# Fitting a minibinder to an acidic, aromatic site on MXAN-0049

The site on this bacterial target, an Immunity MXAN-0049 protein domain-containing protein, posed a mixed chemical problem. Aromatic and aliphatic side chains lay among many carboxylates, so a binder had to cover greasy surface without stranding the charges beside it.

Target sequence: MRLYEPQVRPGFEWVLPVHDTDNEYLWSLDGTPRQAAWRPVPVARLAVEDTGEPRAEADLPWLGGHVLVLRPRAVAALRPLLEACGELLPLACPDADLWLFNALTVTDALDESASEIVRFDDGEILAVERYAFHPERISAPVFKVPQLLRGPLFVTDDFIDLVAAAELTGFGFSQVWAGSPAIVTPLED

Starting design, a 67-residue, three-helix minibinder: DEELRLRLQGPIHFVNSGNVKSEEQLETFIEYVEEKEGIEDEEEKAKVRKILRSAYEAYQKRKAAEQ

Folding the sequences together gives this model.
Amino acid sequence: MRLYEPQVRPGFEWVLPVHDTDNEYLWSLDGTPRQAAWRPVPVARLAVEDTGEPRAEADLPWLGGHVLVLRPRAVAALRPLLEACGELLPLACPDADLWLFNALTVTDALDESASEIVRFDDGEILAVERYAFHPERISAPVFKVPQLLRGPLFVTDDFIDLVAAAELTGFGFSQVWAGSPAIVTPLED
Amino acid sequence: DEELRLRLQGPIHFVNSGNVKSEEQLETFIEYVEEKEGIEDEEEKAKVRKILRSAYEAYQKRKAAEQ
């Protein structure tokens, strides 16, 4: 089993909330449902680099690693998988149809003893420098861990395979962990 | 600097969400971010410190208003 987190890719558009309070709200998403009270959040496309070079349009424009943002092509490809583990919520953008994925699956899969964790003096997590997971606890293709509810999404190969099969563009995924191949076949040798 | 703020999205969110609970923790976190991002230039370090301290002060102000 391999796990990945979202990673920004150079050359593709970003999406930013128009209002600072909306930016704080989107970063507060913590694995709890928002659909019942949700109103489409105003966002703008950031389609030009600081250098003045244009950014390409993306099926998966970047906002942050704690959510996914999807254009209609990405919605069509990913909706069956994503709706099993979260919510697709509309964004308001004047020149694009955009959706935000709010993950609702929280899986207690972080192996803290096998991970390299930097902590404050009071024991709270400051950062995870190297992730390790309990693969037997992972059944959802997209999830958050309880230690990092407002932190990054983690995705499986099943999710990556759908992105690749649909040739979706935009942000990428960085592999953060792989289960030992020997664990997959330990009884045979 | 918009690019720096976007690069620091995760750190800003971490601080604004109340994960940094004291001035001492803020200093520890800023130093970690500077090292992790490979920021060695003193002028750029000053920008990073200003950005993350602003997030901390926004959180503290919001927390105080809830009392």

All structures and effects described here are model predictions, and none has been tested experimentally.

Initially, the binder's first helix ran past target W14, W27, W62 and R150, while its second lay against target F120, L126 and E129. Each variant was made from the incumbent, the best design so far, and compared with it. Mutated positions are the binder's; the residues they contact are the target's.

## E2K, N16R, Q25E and F29Y

E2 sat near target D50, and N16 grazed E24. Q25 and F29 both leaned on F120, with Q25 hydrogen-bonding to D122 and F29 reaching L126. Computed binding went down sharply, and no reliable pose emerged. A carboxylate beside D122 may have been repelled, but no mutation was isolated.

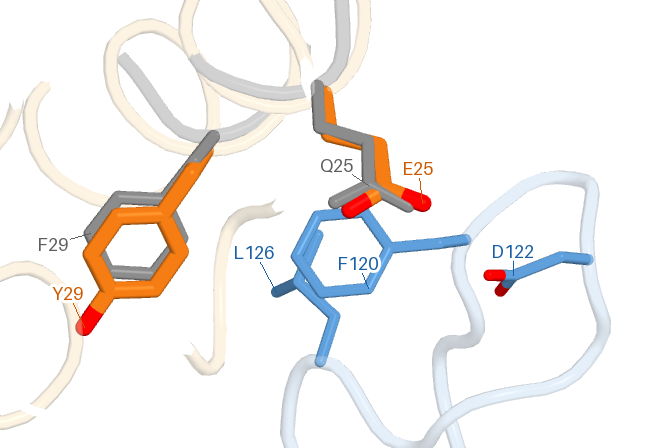
Q25E and F29Y near target F120, D122 and L126, with old side chains gray, new ones orange and target residues blue. Only one of the repeated predictions is pictured each time, with dashes for its possible hydrogen bonds; only those that persist from model to model count as bonds in the text.

## Y32I

Y32 lay across target L126, A127 and E129, hydrogen-bonding to the last. With this mutation alone, computed binding went down steeply, and the binder could not be placed with confidence. Isoleucine is hydrophobic too, but probably could replace neither the broad ring nor its hydroxyl.

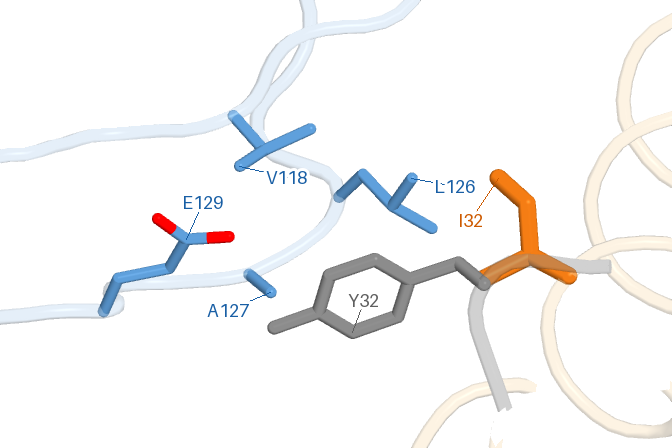
Y32I beside target V118, L126, A127 and E129.

## E2L, Q9V, H13I and Q25L

E2 neighbored target D50. Q9 hydrogen-bonded to W62 and the L63 backbone, H13 to the W27 and R150 backbones, and Q25 to D122. Computed binding went far down, leaving no trustworthy pose. Aliphatic side chains cannot make those bonds, which plausibly contributed.

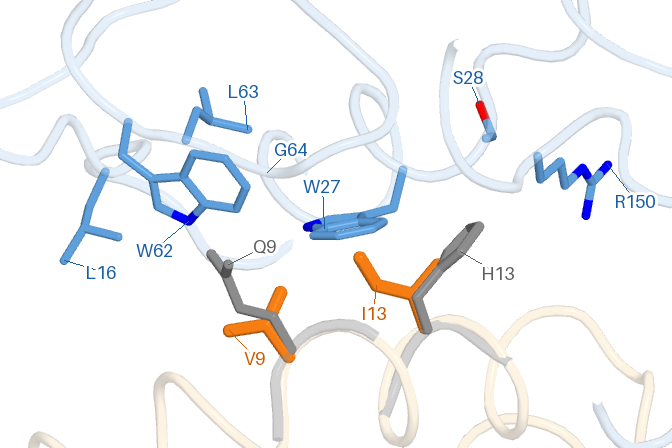
H13I and Q9V, overlaid on the earlier pose, near target W27, W62, L63 and R150.

## L6K, K21R, Q25R and R62Q

L6 rested against target W14 and L16, and Q25 against F120 and D122; K21 only brushed E124, as R62 did E24. Computed binding went down heavily. Both arginines formed salt bridges with E124, R25 also bridged to D122, and Q62 met E24. However, K6 found no lasting partner, and binder Q9 lost its contacts. The new ion pairs apparently could not offset a loosened first helix.

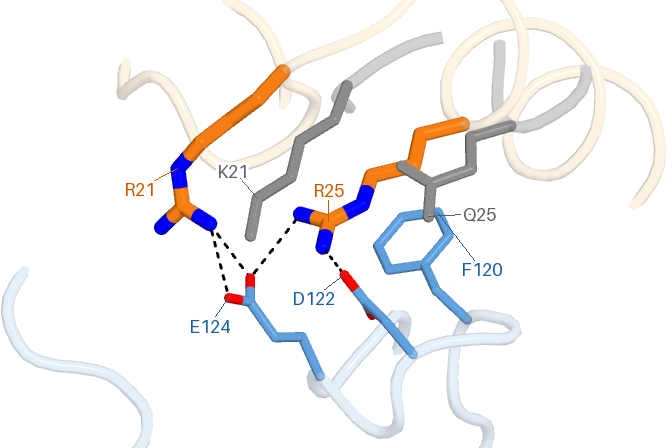
Q25R and K21R beside target F120, D122 and E124.

## E2Q, E3D, L6V and Y32A

E2 and E3 lay near target D50, L6 against W14 and L16, and Y32 across L126, A127 and E129. Computed binding went down a long way, with no dependable pose. Given Y32I, losing the tyrosine may have been enough.

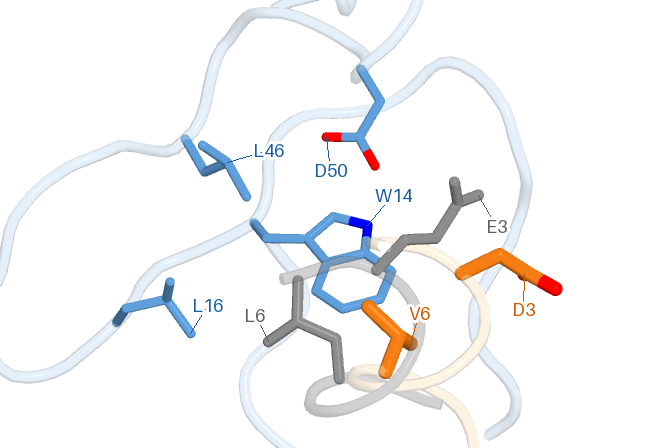
L6V and E3D, overlaid on the earlier pose, near target W14, L16, L46 and D50.

## Y32K

Y32 combined ring packing over target L126 and A127 with a hydrogen bond to E129. Under lysine, computed binding went down sharply. K32 formed a salt bridge with E129 and touched V118 and L126, but binder Q9 and H13 lost hydrogen bonds. Complementary charge seemed no substitute for the ring.

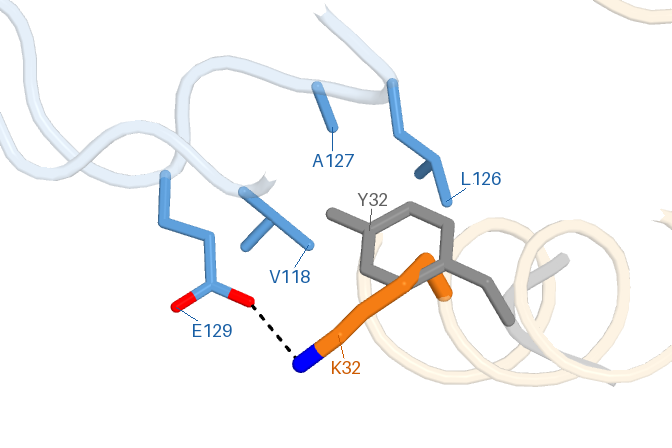
Y32K beside target V118, L126, A127 and E129.

## R62W

Binder R62, on the third helix, only skimmed target E24. Computed binding went up, and this variant became the incumbent. The tryptophan spread over T21, E24 and Y25, probably burying surface that the flexible arginine had left open. Elsewhere, binder N16 reached target W27 and binder E2 paired with target R55, although binder Q9 and H13 shed some contacts.

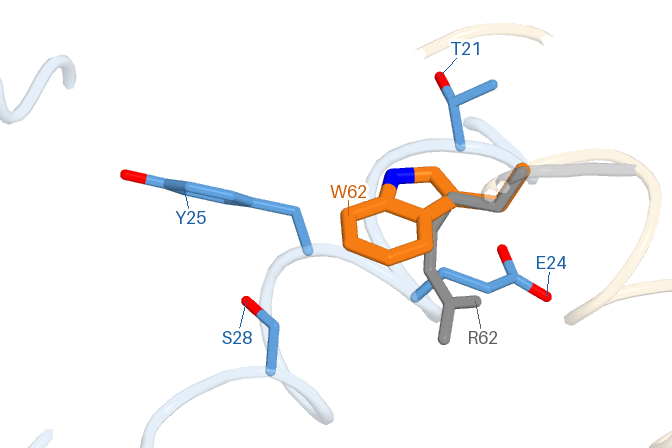
R62W near target T21, E24, Y25 and S28, with the old binder overlaid on the new pose.

## E2I, K21N, K36R and Y59Q

E2 bonded to target R55 and the D50 backbone, and K36 paired with E129. K21 lightly touched E124, as Y59 did E24 and R150. Computed binding went down by a wide margin. I2 and R36 made only glancing contacts, and N21 and Q59 none that persisted. The lost salt bridges may have contributed.

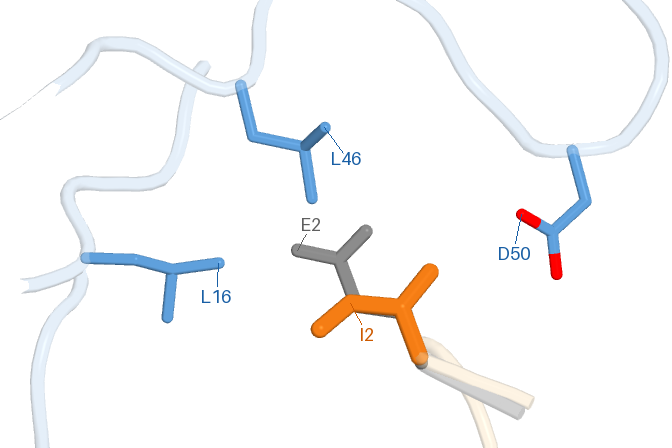
E2I near target L16, L46 and D50, with the old binder overlaid on the new pose.

## N16R

N16 rested on target W27. Computed binding held about level, so the incumbent stayed. Arginine kept W27, reached N23 and formed salt bridges with D20 and E24. Exposed ion pairs may barely repay the cost of shedding water and immobilizing a long side chain.

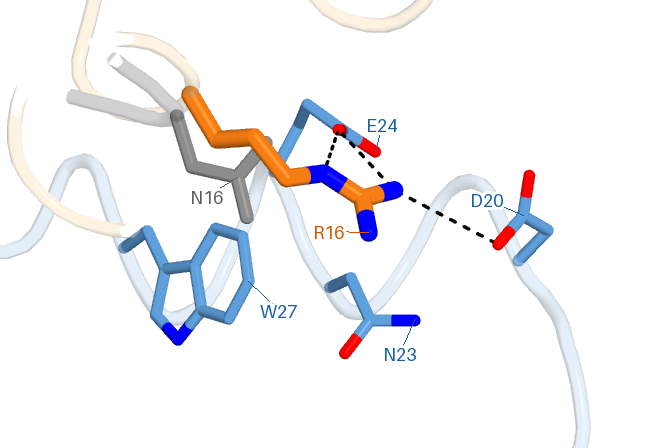
N16R among target D20, N23, E24 and W27.

## E2Y, H13F, T28L and W62Y

E2 engaged target D50 and R55, H13 lay against W27 and H66, T28 met F120, and binder W62 covered T21, E24 and Y25. Computed binding went down steeply. F13 kept the histidine's neighbors and added G64, but Y2 and L28 made only faint contact, and Y62 retained just E24. Thinner coverage was a plausible cause, though no single mutation could be blamed.

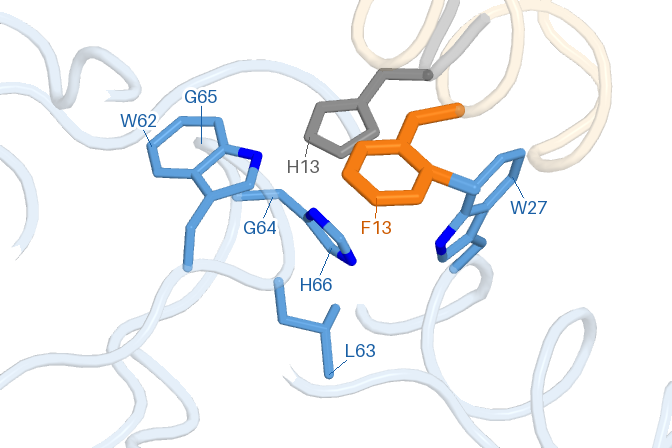
H13F near target W27, W62, G64 and H66.

## N16D, V20E and K36Q

N16 touched target W27, V20 grazed F120, and K36 paired with E129. Computed binding went far down. D16 sat near the like-charged E24, E20 found no stable partner, and Q36 scarcely reached E129. Adding acids and removing a base probably suited this acidic surface poorly.

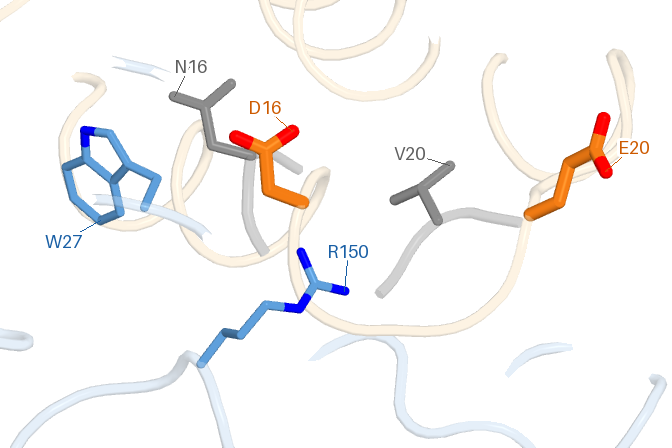
N16D and V20E with target W27 and R150, the old binder overlaid on the new pose.

## N16R, S17E and T28I

N16 contacted target W27, S17 nestled against R150 with a backbone hydrogen bond, and T28 met F120. Computed binding went down. R16 paired with E24 and I28 kept F120, while E17 touched W27, R150 and G151 but lacked that hydrogen bond. Since N16R alone had been neutral, suspicion fell on the other two mutations.

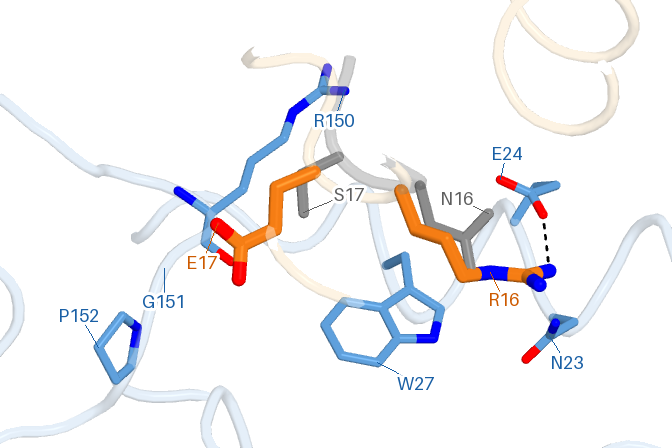
S17E and N16R near target E24, W27, R150 and G151.

## E2Y, Q9N, Q25L and Y32E

E2 engaged target D50 and R55, Q9 touched W62, Q25 bonded to D122, and Y32 spanned V118, L126, A127 and E129. Computed binding went down heavily, and the pose became uncertain. Trading the ring for an acid next to E129 was a likely contributor.

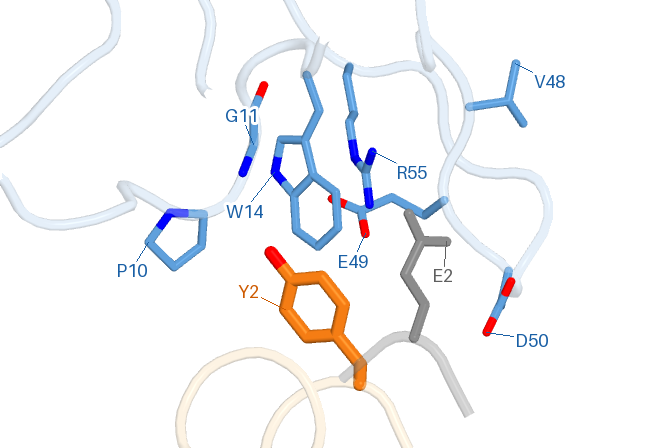
E2Y, overlaid on the earlier pose, near target W14, E49, D50 and R55.

## Q9H, N16R and Q25H

Q9 lay against target W62, N16 against W27, and Q25 against F120 while bonding to D122. Computed binding went up, and the new incumbent carried all three mutations alongside R62W. H9 touched both W14 and W62, R16 bridged to D20 and E24, and H25 kept F120 and the D122 bond while adding E124. Binder K21 also paired with E124. Histidine offers a flat ring that still hydrogen-bonds, which may suit these mixed surfaces, but neither histidine was tested alone.

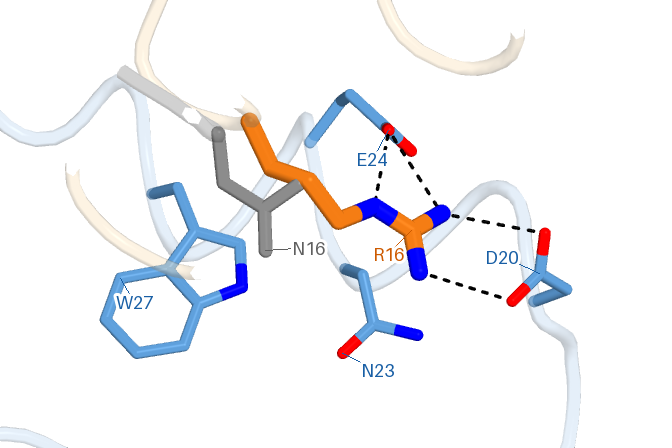
N16R with target D20, N23, E24 and W27.

## H13Y, F14I, R16S and K21E

H13 sat against target W27 and H66 and bonded to the R150 backbone. F14 touched L126, R16 paired with D20 and E24, and K21 with E124. Computed binding went down sharply. Y13 extended to G151 and P152, but I14 hardly reached L126, S16 met only W27, and E21 disengaged. Lost packing and positive charge may have outweighed any gain from tyrosine.

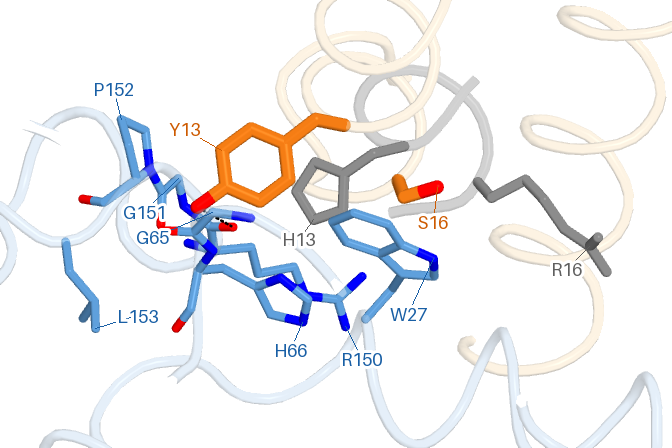
H13Y and R16S near target W27, H66, R150, G151 and P152.

## K50Q

K50, on the third helix, had no persistent target contact. Computed binding was essentially unchanged, and the lysine stayed. Glutamine made no lasting contact either, as expected away from the interface.

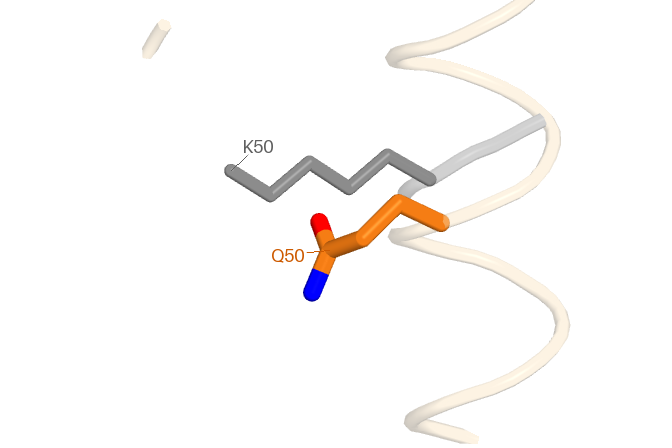
K50Q, with no target residue close enough to draw.

## H9W

H9 touched target W14 and W62. Computed binding stayed about the same, so histidine was retained. Tryptophan kept both partners and added G64, suggesting that there was room for a larger ring but little to gain from it.

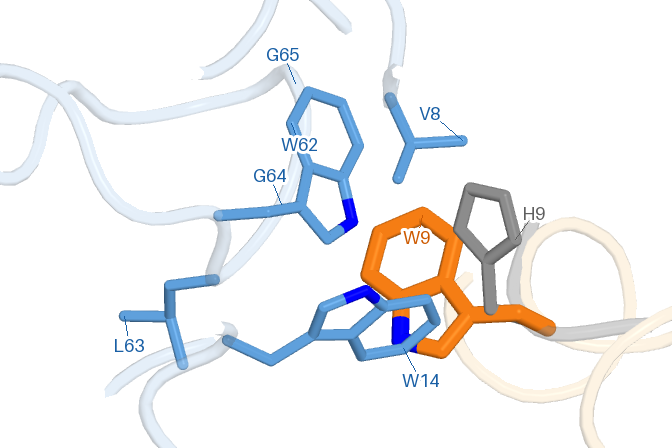
H9W near target W14, W62 and G64.

## L6M, N19G, S22N and E34L

L6 leaned on target W14 and N19 grazed F120; S22 and E34 had no regular partners. Computed binding went up, and all four mutations were kept. M6 still met W14, G19 and N22 only brushed F120 and D122 respectively, and L34 stayed clear. Binder F14 regained F120, while binder K21 traded its E124 salt bridge for simple contact. These shifts did not clearly explain the gain.

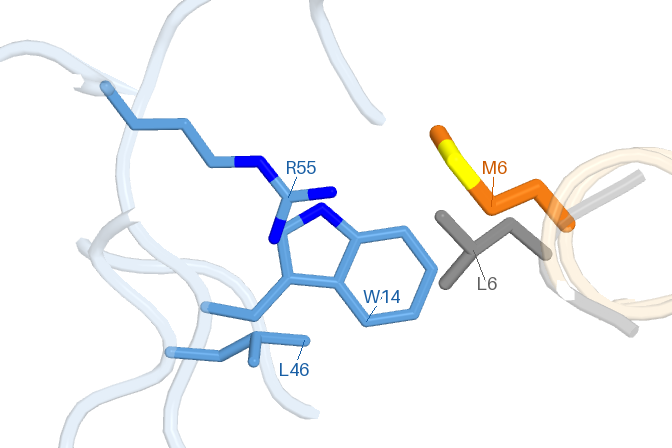
L6M near target W14, L46 and R55.

## What this target wants from a binder

That last variant was the best overall, with a confidently modelled interface and computed binding far above the start. It carried L6M, Q9H, R16 in place of asparagine, N19G, S22N, Q25H, E34L and R62W.

Final design: DEELRMRLHGPIHFVRSGGVKNEEHLETFIEYVLEKEGIEDEEEKAKVRKILRSAYEAYQKWKAAEQ

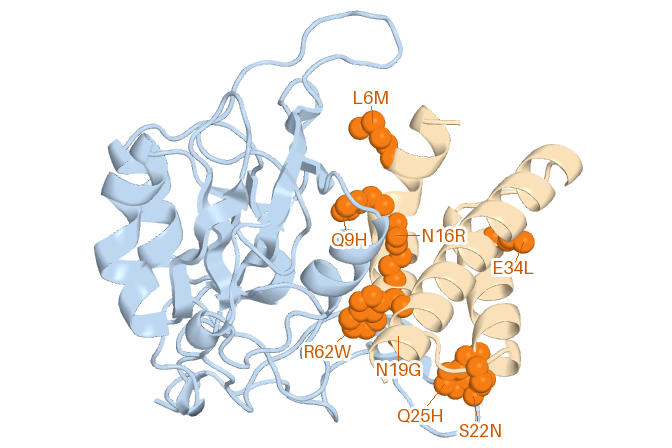
The final complex, with the target pale blue, the binder pale orange and side chains that differ from the start as orange spheres.

The predictions most clearly favored tyrosine at binder position 32, over target V118, L126, A127 and E129, and tryptophan at binder position 62, against the target helix bearing E24. Single mutations supported both choices.

Other preferences rested mostly on combined mutations or retained contacts. On the binder's first helix, the predictions favored a hydrophobic residue at 6 and a ring at 9 near target W14, and histidine at 13 and a small serine at 17 near target W27 and R150. Around target F120 and L126, they favored phenylalanines at 14 and 29, threonine at 28, and histidine at 25 bonding to target D122. Binder R16, K21 and K36 complemented nearby acids, although arginine at 16 brought no computed gain alone.

The predictions argued against replacing binder Y32, adding acids beside the target's carboxylates, stripping out several hydrogen-bonding side chains together, and trading established packing for salt bridges.